# Reading an antibody interface with an Rrf2 family regulator

The starting design is an antibody Fv that sits against an Rrf2 family transcriptional regulator from Chloroflexota, touching it with all three VL loops and with CDR-H2 of VH. All structures and binding effects described here are computed, and none has been measured.

Target sequence: MRVSAKELYGLRAMGEFARHYGQGPLSLADVARSQGISQPYLEQIAADLRRAGLLCSKRGAQGGYTLARSPSTMTAGDVIRALEGNILPVQCMADEMCVPCSHEEGCTARGMWEVVRDRLVETLDSMTLADL

Starting design: VH: EVQLQESGPSLVKPSQTLSLTCSVTGDSITKGQWSWIRKFPGNKLEYMGYIISGGKTYYHPSLKSRISITRDTSKNQYYLQLNSVTTEDTATYYCARDQDGYWGQGTSVTVSS VL: DIVLTQSPATLSVTPGDSVSLSCRASQSVKTYLHWYQQKSHESPRLLIKYATTRQSGIPSRFSGSGSGTDFTLSINSVETEDFGMYFCQQEKSRSYTFGGGTKLEIK

The two are predicted to dock like this:
Amino acid sequence: MRVSAKELYGLRAMGEFARHYGQGPLSLADVARSQGISQPYLEQIAADLRRAGLLCSKRGAQGGYTLARSPSTMTAGDVIRALEGNILPVQCMADEMCVPCSHEEGCTARGMWEVVRDRLVETLDSMTLADL
Amino acid sequence: EVQLQESGPSLVKPSQTLSLTCSVTGDSITKGQWSWIRKFPGNKLEYMGYIISGGKTYYHPSLKSRISITRDTSKNQYYLQLNSVTTEDTATYYCARDQDGYWGQGTSVTVSS
Amino acid sequence: DIVLTQSPATLSVTPGDSVSLSCRASQSVKTYLHWYQQKSHESPRLLIKYATTRQSGIPSRFSGSGSGTDFTLSINSVETEDFGMYFCQQEKSRSYTFGGGTKLEIK
Repeated sequence: MRVSAKELYGLRAMGEFARHYGQGPLSLADVARSQGISQPYLEQIAADLRRAGLLCSKRGAQGGYTLARSPSTMTAGDVIRALEGNILPVQCMADEMCVPCSHEEGCTARGMWEVVRDRLVETLDSMTLADL
Repeated sequence: EVQLQESGPSLVKPSQTLSLTCSVTGDSITKGQWSWIRKFPGNKLEYMGYIISGGKTYYHPSLKSRISITRDTSKNQYYLQLNSVTTEDTATYYCARDQDGYWGQGTSVTVSS
Repeated sequence: DIVLTQSPATLSVTPGDSVSLSCRASQSVKTYLHWYQQKSHESPRLLIKYATTRQSGIPSRFSGSGSGTDFTLSINSVETEDFGMYFCQQEKSRSYTFGGGTKLEIK
């Protein structure tokens, strides 16, 4: 299993927003510089996070962003779902996948991946942004 | 300006359920964090729990078996239910969007025979 | 549960005195600590968020400091309107908790 660049940079960005929560808006330019993320890519990530209700923009396009609520109420799982739509260990489990795992009698590998997914979700939803 | 107002009974008998309503104006309860906090005789505060966007709730562990916080977004109201009350639940109950500094005026509830 | 211990329990002062109120956490809350004032017959009033950030409308004589486990609310030149209860509250864990409070009263 690999962490996508979007997940990696999304979690880095949200960690920075969590550390500045309550200290006023933080510009995407500052986050991009401090976390080593291209600003255009970070702008796309921030748009997805705002659409999911995890970030709020503040007055003017250059005003910056804040978390929409307390970092103690946001999990790593929330961030990943906002960016990817779901938490999946393998692509064949994706809602958008039209190609299932093997059609042989009972895809036993799918059952194993469902257990892995459930443990992954449980773990990511136990980690808050306040822990970072 | 966000305004919150508690309403409900001022007297509840032991073993019954305490039910309170918070009516909110000036913002939608579908966003943010909306809390119930109580103050006991003796000036002790307890953060009872809260409800956030999407309807997810968090409760103080000591209350988890007896507490329920719900909302009705069409009425812009959220609710506290506390089951199986005892005299130790006598307190002033506040609803709050406390992270932004907005509090109701509080409602005094006495649990007594 | 994160326990917040406030000291002293009662602080008697004359208007014009400068005071410091202590809040100690049983484990690190980083900077996720807030200060409230509650006067008689009033709802709590948020003074300081995240250890140091004074809220809009709060007089500059109020200031907060600290991180981790040790926090201080300072009031320079106490005014008569400042008498009442002061509470710290942590937001580090989802189980938010308050300290036991410090009563600031006139000597």

Numbering is sequential along each chain and follows no antibody scheme. Binder residues are marked VH or VL.

VL Glu91 and VL Tyr96 hydrogen-bond to the target at Ser70 and Ser72. VL Lys30, Lys92 and Arg94 meet the target's C-terminal stretch, while VL Tyr32 and Tyr50 reach toward target Ala18 and Tyr21, respectively. VH Ile52 rests against target Arg69, and VH Tyr50 against target Thr73.

## The target's Ser70 region and the VL rim

What happens when VH Gln33Ala, VL Thr31Lys and VL Tyr96Arg are made together? Predicted binding is stronger, and this mutant becomes the parent, the design on which further mutations are made.

In CDR-H1, the glutamine only grazes target Ser70 and Thr73, whereas alanine packs against target Arg69. The new CDR-L1 lysine brushes target Gln23, and the CDR-L3 arginine keeps the tyrosine's hydrogen bonds to target Ser70 and Ser72. VH Lys56 also comes near the like-charged target Arg81. A closer fit around Arg69 may help, but no single mutation can be credited.

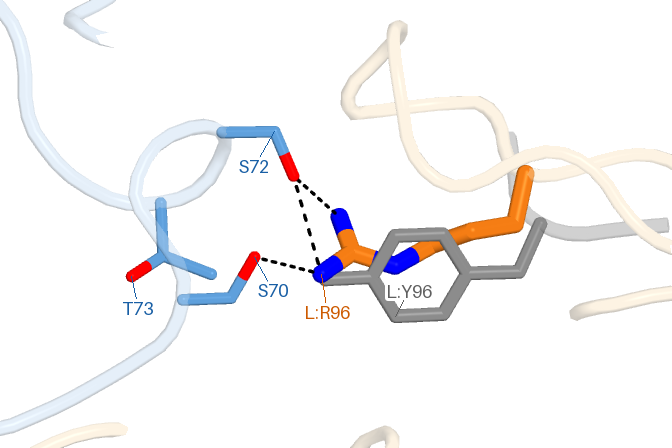
VL Tyr96Arg is shown with the old side chain in gray, the new one in orange, and target Ser70, Ser72 and Thr73 in blue. Throughout, dashed lines are the polar contacts of just the one model drawn; a bond that most other predictions lack is treated as absent in the text.

Does VL Arg54Leu, in CDR-L2, make a difference? Predicted binding is about the same, so the parent stays. Neither side chain keeps a contact with the target, which may explain why the charge is dispensable. New packing between VH Gln99 and target Arg69 brings no evident benefit.

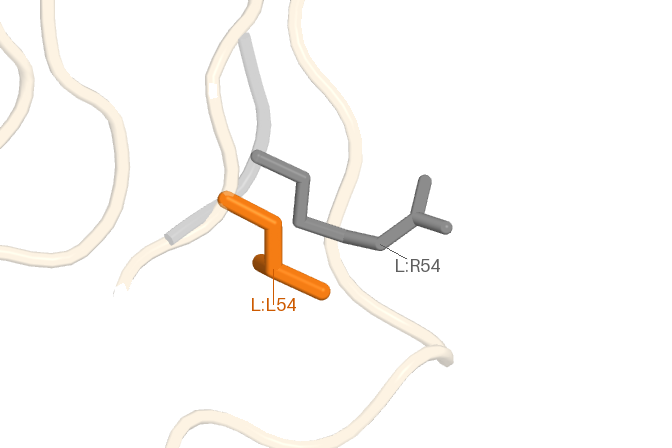
VL Arg54Leu is shown, with no target residue near enough to draw.

## CDR-L3 and the target's C-terminal stretch

How does VL Lys92Asn fare? It brings a predicted loss and is dropped. The lysine lies against target Ala130 and forms a salt bridge with target Asp131, while the shorter, neutral asparagine merely skims target Ser72. Neighboring contacts shift too, but losing the charge pair is the likeliest cause.

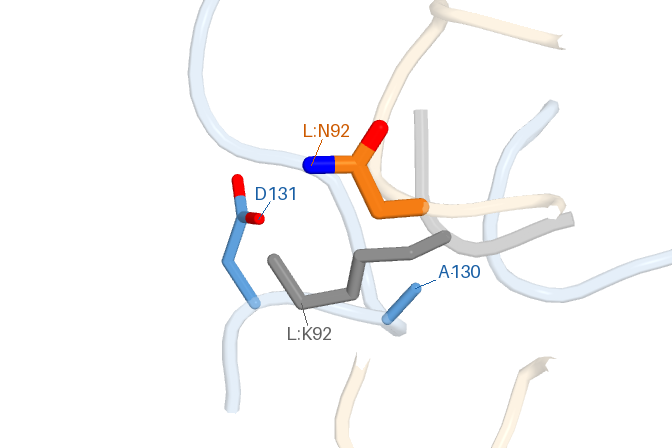
VL Lys92Asn is shown beside target Ala130 and Asp131.

What about VL Arg94Phe, in the same loop? This mutant is expected to be a weaker binder than the parent. Arginine hydrogen-bonds to the backbone of target Asp125 and packs against target Thr128. Phenylalanine touches target Thr75, Ser126 and Thr128 but cannot donate that bond, and the broader packing apparently does not compensate.

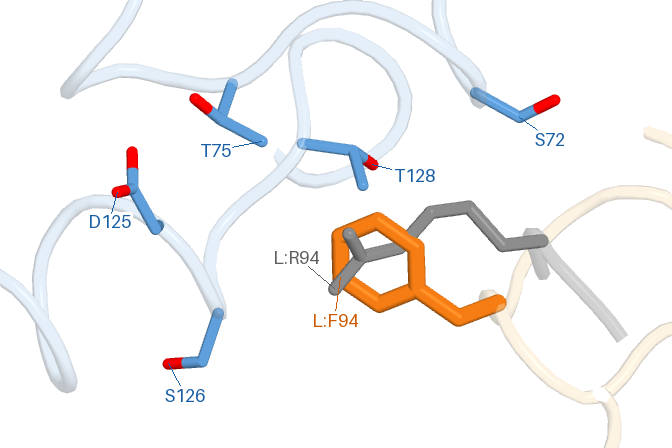
VL Arg94Phe is shown with target Ser72, Thr75, Asp125, Ser126 and Thr128.

And if VL Arg94His comes with VH Gly32Ala and VH Ala33Thr? The combination is predicted to be damaging, and the parent is kept. Histidine retains the packing against target Thr128, but its hydrogen bond goes to the backbone of target Ser72 instead of Asp125.

In CDR-H1, the new alanine loses glycine's faint contact with target Ala68 and Arg69. Threonine only brushes target Arg69 and Thr73, although VH Ile52 now packs against the latter. Either loop could be responsible for the loss.

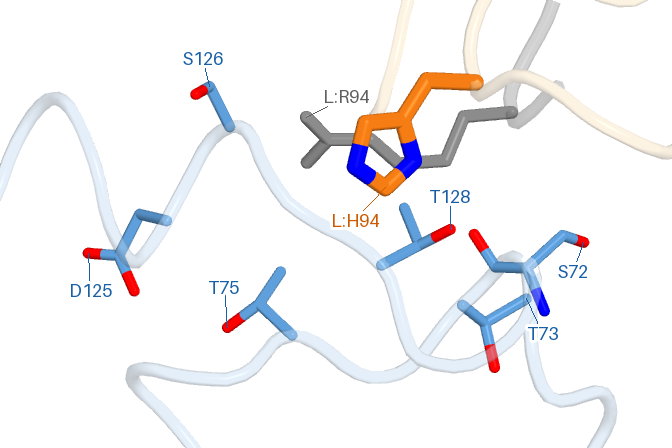
VL Arg94His is shown with target Ser72, Thr73, Thr75, Asp125, Ser126 and Thr128.

## CDR-H2 and target Arg69

What does VH Ile52Tyr do? Predicted binding is weaker, so isoleucine stays. Both side chains lie against target Arg69, and the mutant even adds packing there from VH Gln99. The contacts do not explain this result.

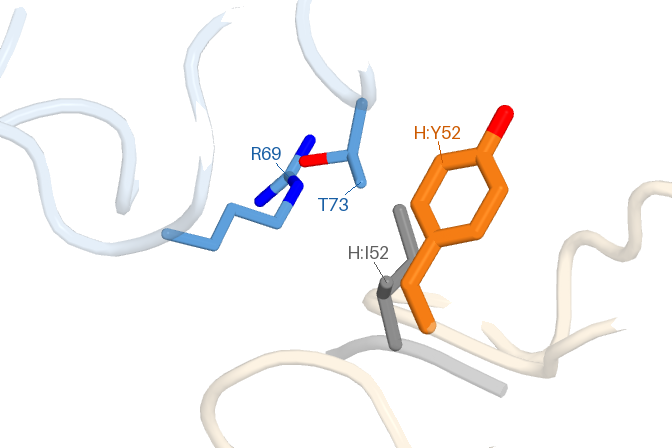
VH Ile52Tyr is shown next to target Arg69 and Thr73.

How does the neighboring VH Ser53Asp compare with the parent? It gives a predicted gain and is carried forward. Serine hardly reaches target Arg69, whereas aspartate forms a salt bridge with it. Pairing a carboxylate with this positive side chain is the probable reason. Across the interface, VL Lys31 also gains packing against target Arg19 and a hydrogen bond to the backbone of target Tyr21.

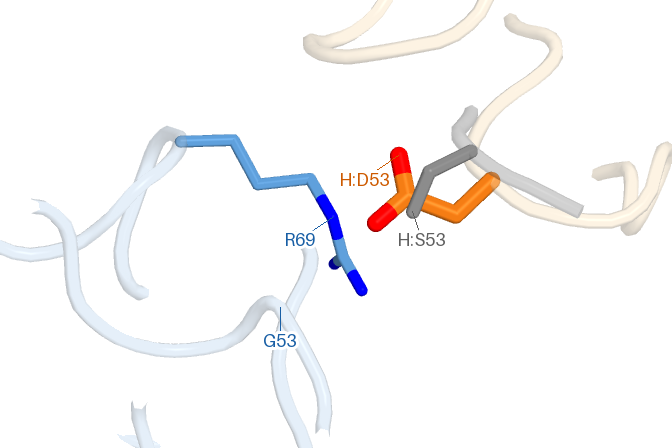
VH Ser53Asp is shown with target Gly53 and Arg69.

## The VL rim and the VH loops

What is the effect of VL Arg54Leu in this new parent? It is predicted to be tolerated, with no gain, and is not kept. The position still has no lasting contact with the target, and VL Lys31 loses its packing against target Arg19 at no apparent cost.

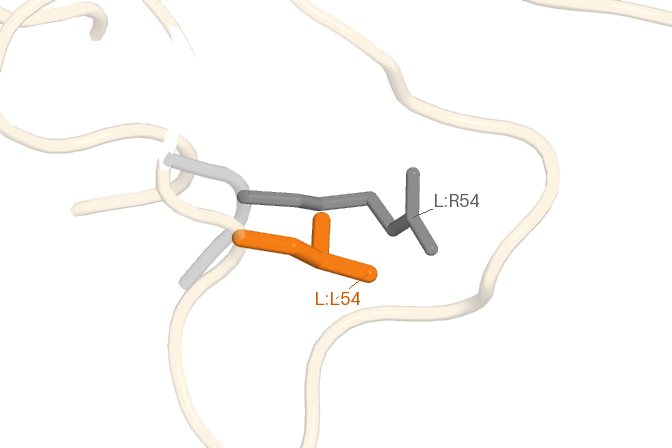
VL Arg54Leu is shown, with no target residue within drawing range.

What follows from VH Asp98Thr, in CDR-H3? The predicted loss is large, and the mutant is discarded. The aspartate only lightly touches target Ser70 and Thr73, yet with threonine the antibody cannot be placed reliably on the target. Such slight contacts do not account for the effect; the aspartate may instead support the loop's shape or the local charge balance.

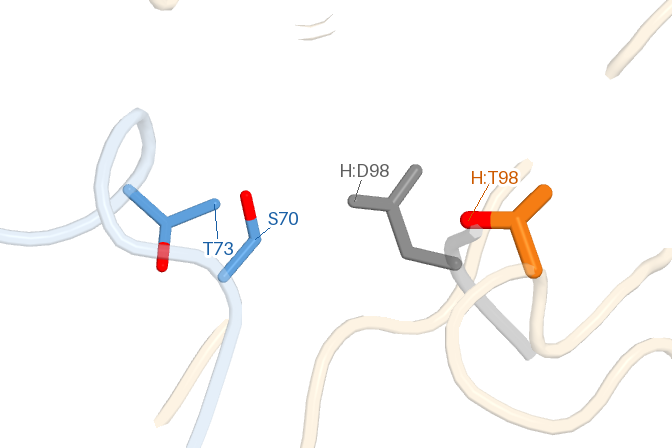
VH Asp98Thr is laid onto the parent's pose, beside target Ser70 and Thr73.

Does lengthening a side chain with VH Asp53Glu matter? Predicted binding is essentially unchanged, and aspartate remains. Glutamate also forms the salt bridge with target Arg69, suggesting that charge counts for more than exact reach. VL Lys31 again loses its packing against target Arg19.

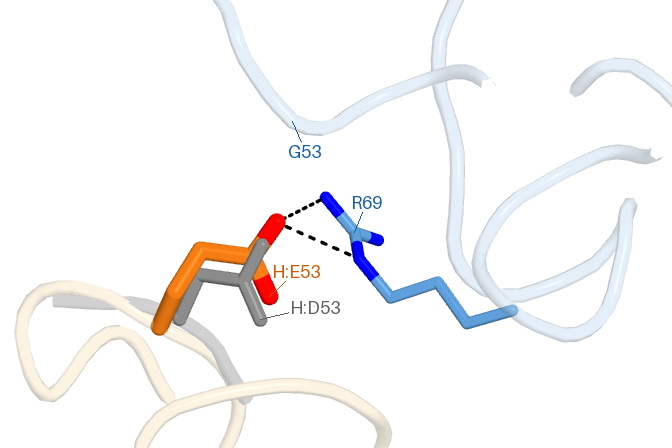
VH Asp53Glu is shown near target Gly53 and Arg69.

What comes of combining VH Lys31Ser, VH Asp98Glu and VL Arg54Leu? The mutant is expected to bind about as well as the parent, which stays. Neither VH position 31, in CDR-H1, nor VL position 54 engages the target steadily before or after. Glutamate gives up aspartate's light touch on target Ser70 and Thr73, and VL Arg94 stops packing against target Thr128.

The contrast with threonine suggests that VH position 98 needs an acidic group more than those contacts, although glutamate is not tested alone.

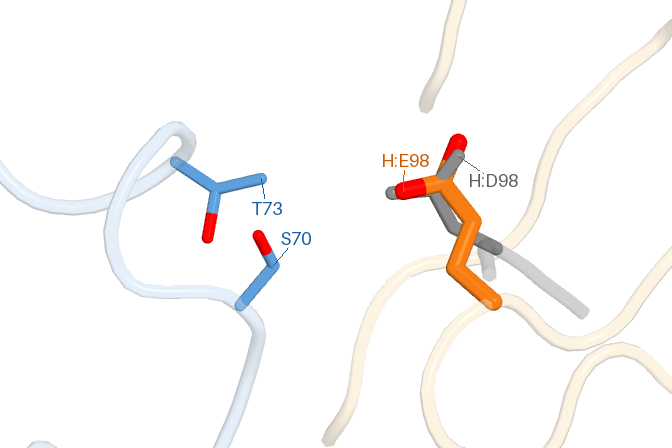
VH Asp98Glu is shown with target Ser70 and Thr73.

## The VL tyrosines and CDR-H1

How does the design respond to VL Tyr32Lys, in CDR-L1? Predicted binding is far weaker, so tyrosine is retained. In the parent, its ring rests on target Pro71 and Ala130. The mutant has no dependable modelled placement, so its contacts are unknown, but a flexible, charged lysine is plausibly a poor match for that nonpolar patch.

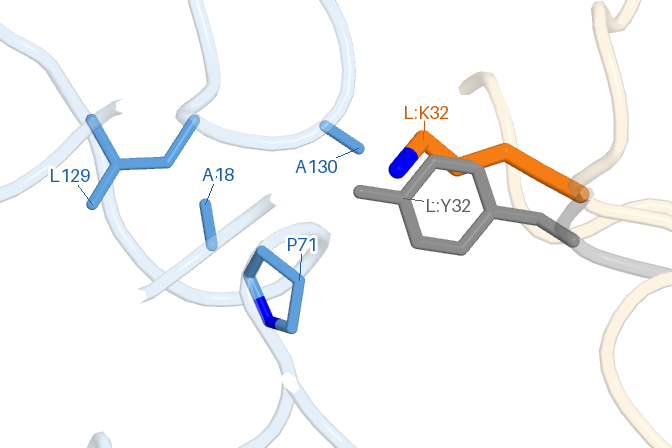
VL Tyr32Lys is shown among target Ala18, Pro71, Leu129 and Ala130.

And to VL Tyr50Ala, in CDR-L2? This mutation is predicted to be advantageous and joins the parent. Tyrosine covers target Tyr21 and Gly22, while alanine touches only Gly22. Target Tyr21 now packs against VL Tyr32 and hydrogen-bonds to the framework residue VL Lys49. VL Tyr32 also regains a hydrogen bond to the backbone of target Ala18.

Removing the ring seems to let its neighbors settle closer. That apparently outweighs losing the contacts of VL Lys31 with target Arg19 and a salt bridge between VH Lys56 and target Asp78.

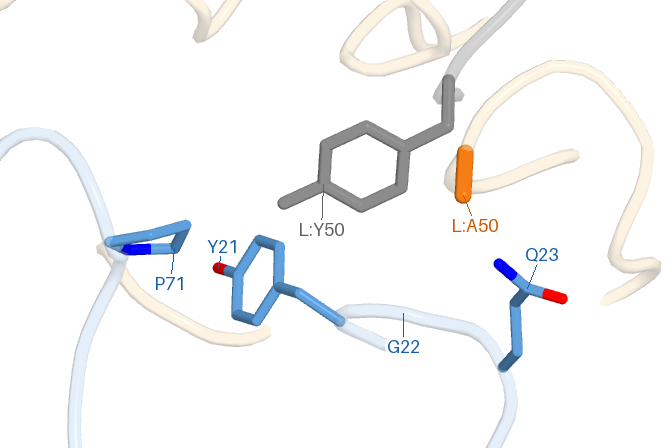
VL Tyr50Ala is shown with target Tyr21, Gly22, Gln23 and Pro71.

Does VH Gly32Ser, in CDR-H1, shift the balance? It is predicted to be neutral, and glycine stays. Both residues make only glancing contact with target Ala68 and Arg69, so the added hydroxyl appears to find no useful partner.

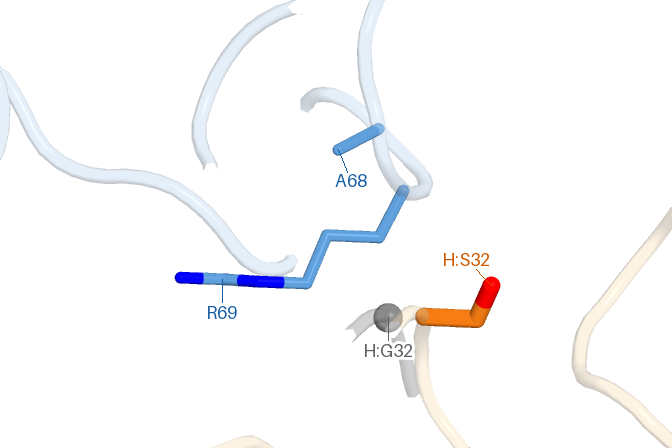
VH Gly32Ser is shown beside target Ala68 and Arg69.

## The whole interface

The best design carries VH Gln33Ala and Ser53Asp with VL Thr31Lys, Tyr50Ala and Tyr96Arg. It is expected to be a far stronger binder than the starting design, though confidence in its modelled interface is moderate.

Final design: VH: EVQLQESGPSLVKPSQTLSLTCSVTGDSITKGAWSWIRKFPGNKLEYMGYIIDGGKTYYHPSLKSRISITRDTSKNQYYLQLNSVTTEDTATYYCARDQDGYWGQGTSVTVSS VL: DIVLTQSPATLSVTPGDSVSLSCRASQSVKKYLHWYQQKSHESPRLLIKAATTRQSGIPSRFSGSGSGTDFTLSINSVETEDFGMYFCQQEKSRSRTFGGGTKLEIK

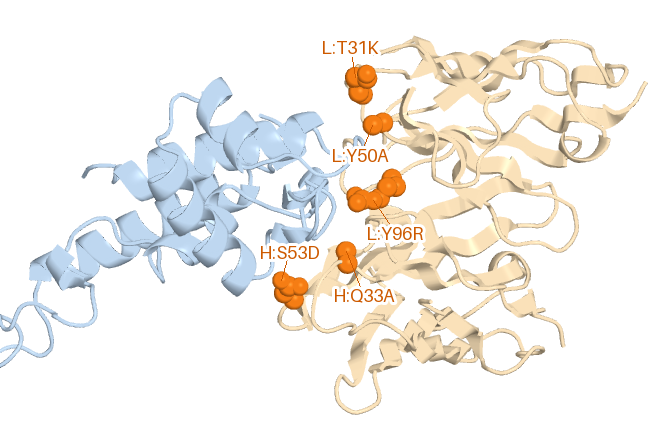
The final complex is shown with the target in pale blue, the binder in pale orange, and side chains that differ from the start as orange spheres.

On the VH side, the predictions favor surrounding target Arg69 with an acidic residue at position 53, isoleucine at 52 and, less certainly, alanine at 33. They also favor an acid at VH position 98, despite its slight contact.

On the VL side, they favor Tyr32 against target Pro71 and Ala130, Lys92 paired with target Asp131, and arginine at position 94. A small residue at VL position 50 appears to let neighbors engage target Tyr21. VL Glu91 and Arg96 hydrogen-bond to target Ser70 and Ser72, and VL Lys30 to the target's C-terminal backbone, though none of these three is tested alone.

The predictions argue against aromatic replacements at VH 52 or VL 94, removing the charge at VL 92 or VH 98, and trading the ring at VL 32 for a charged chain.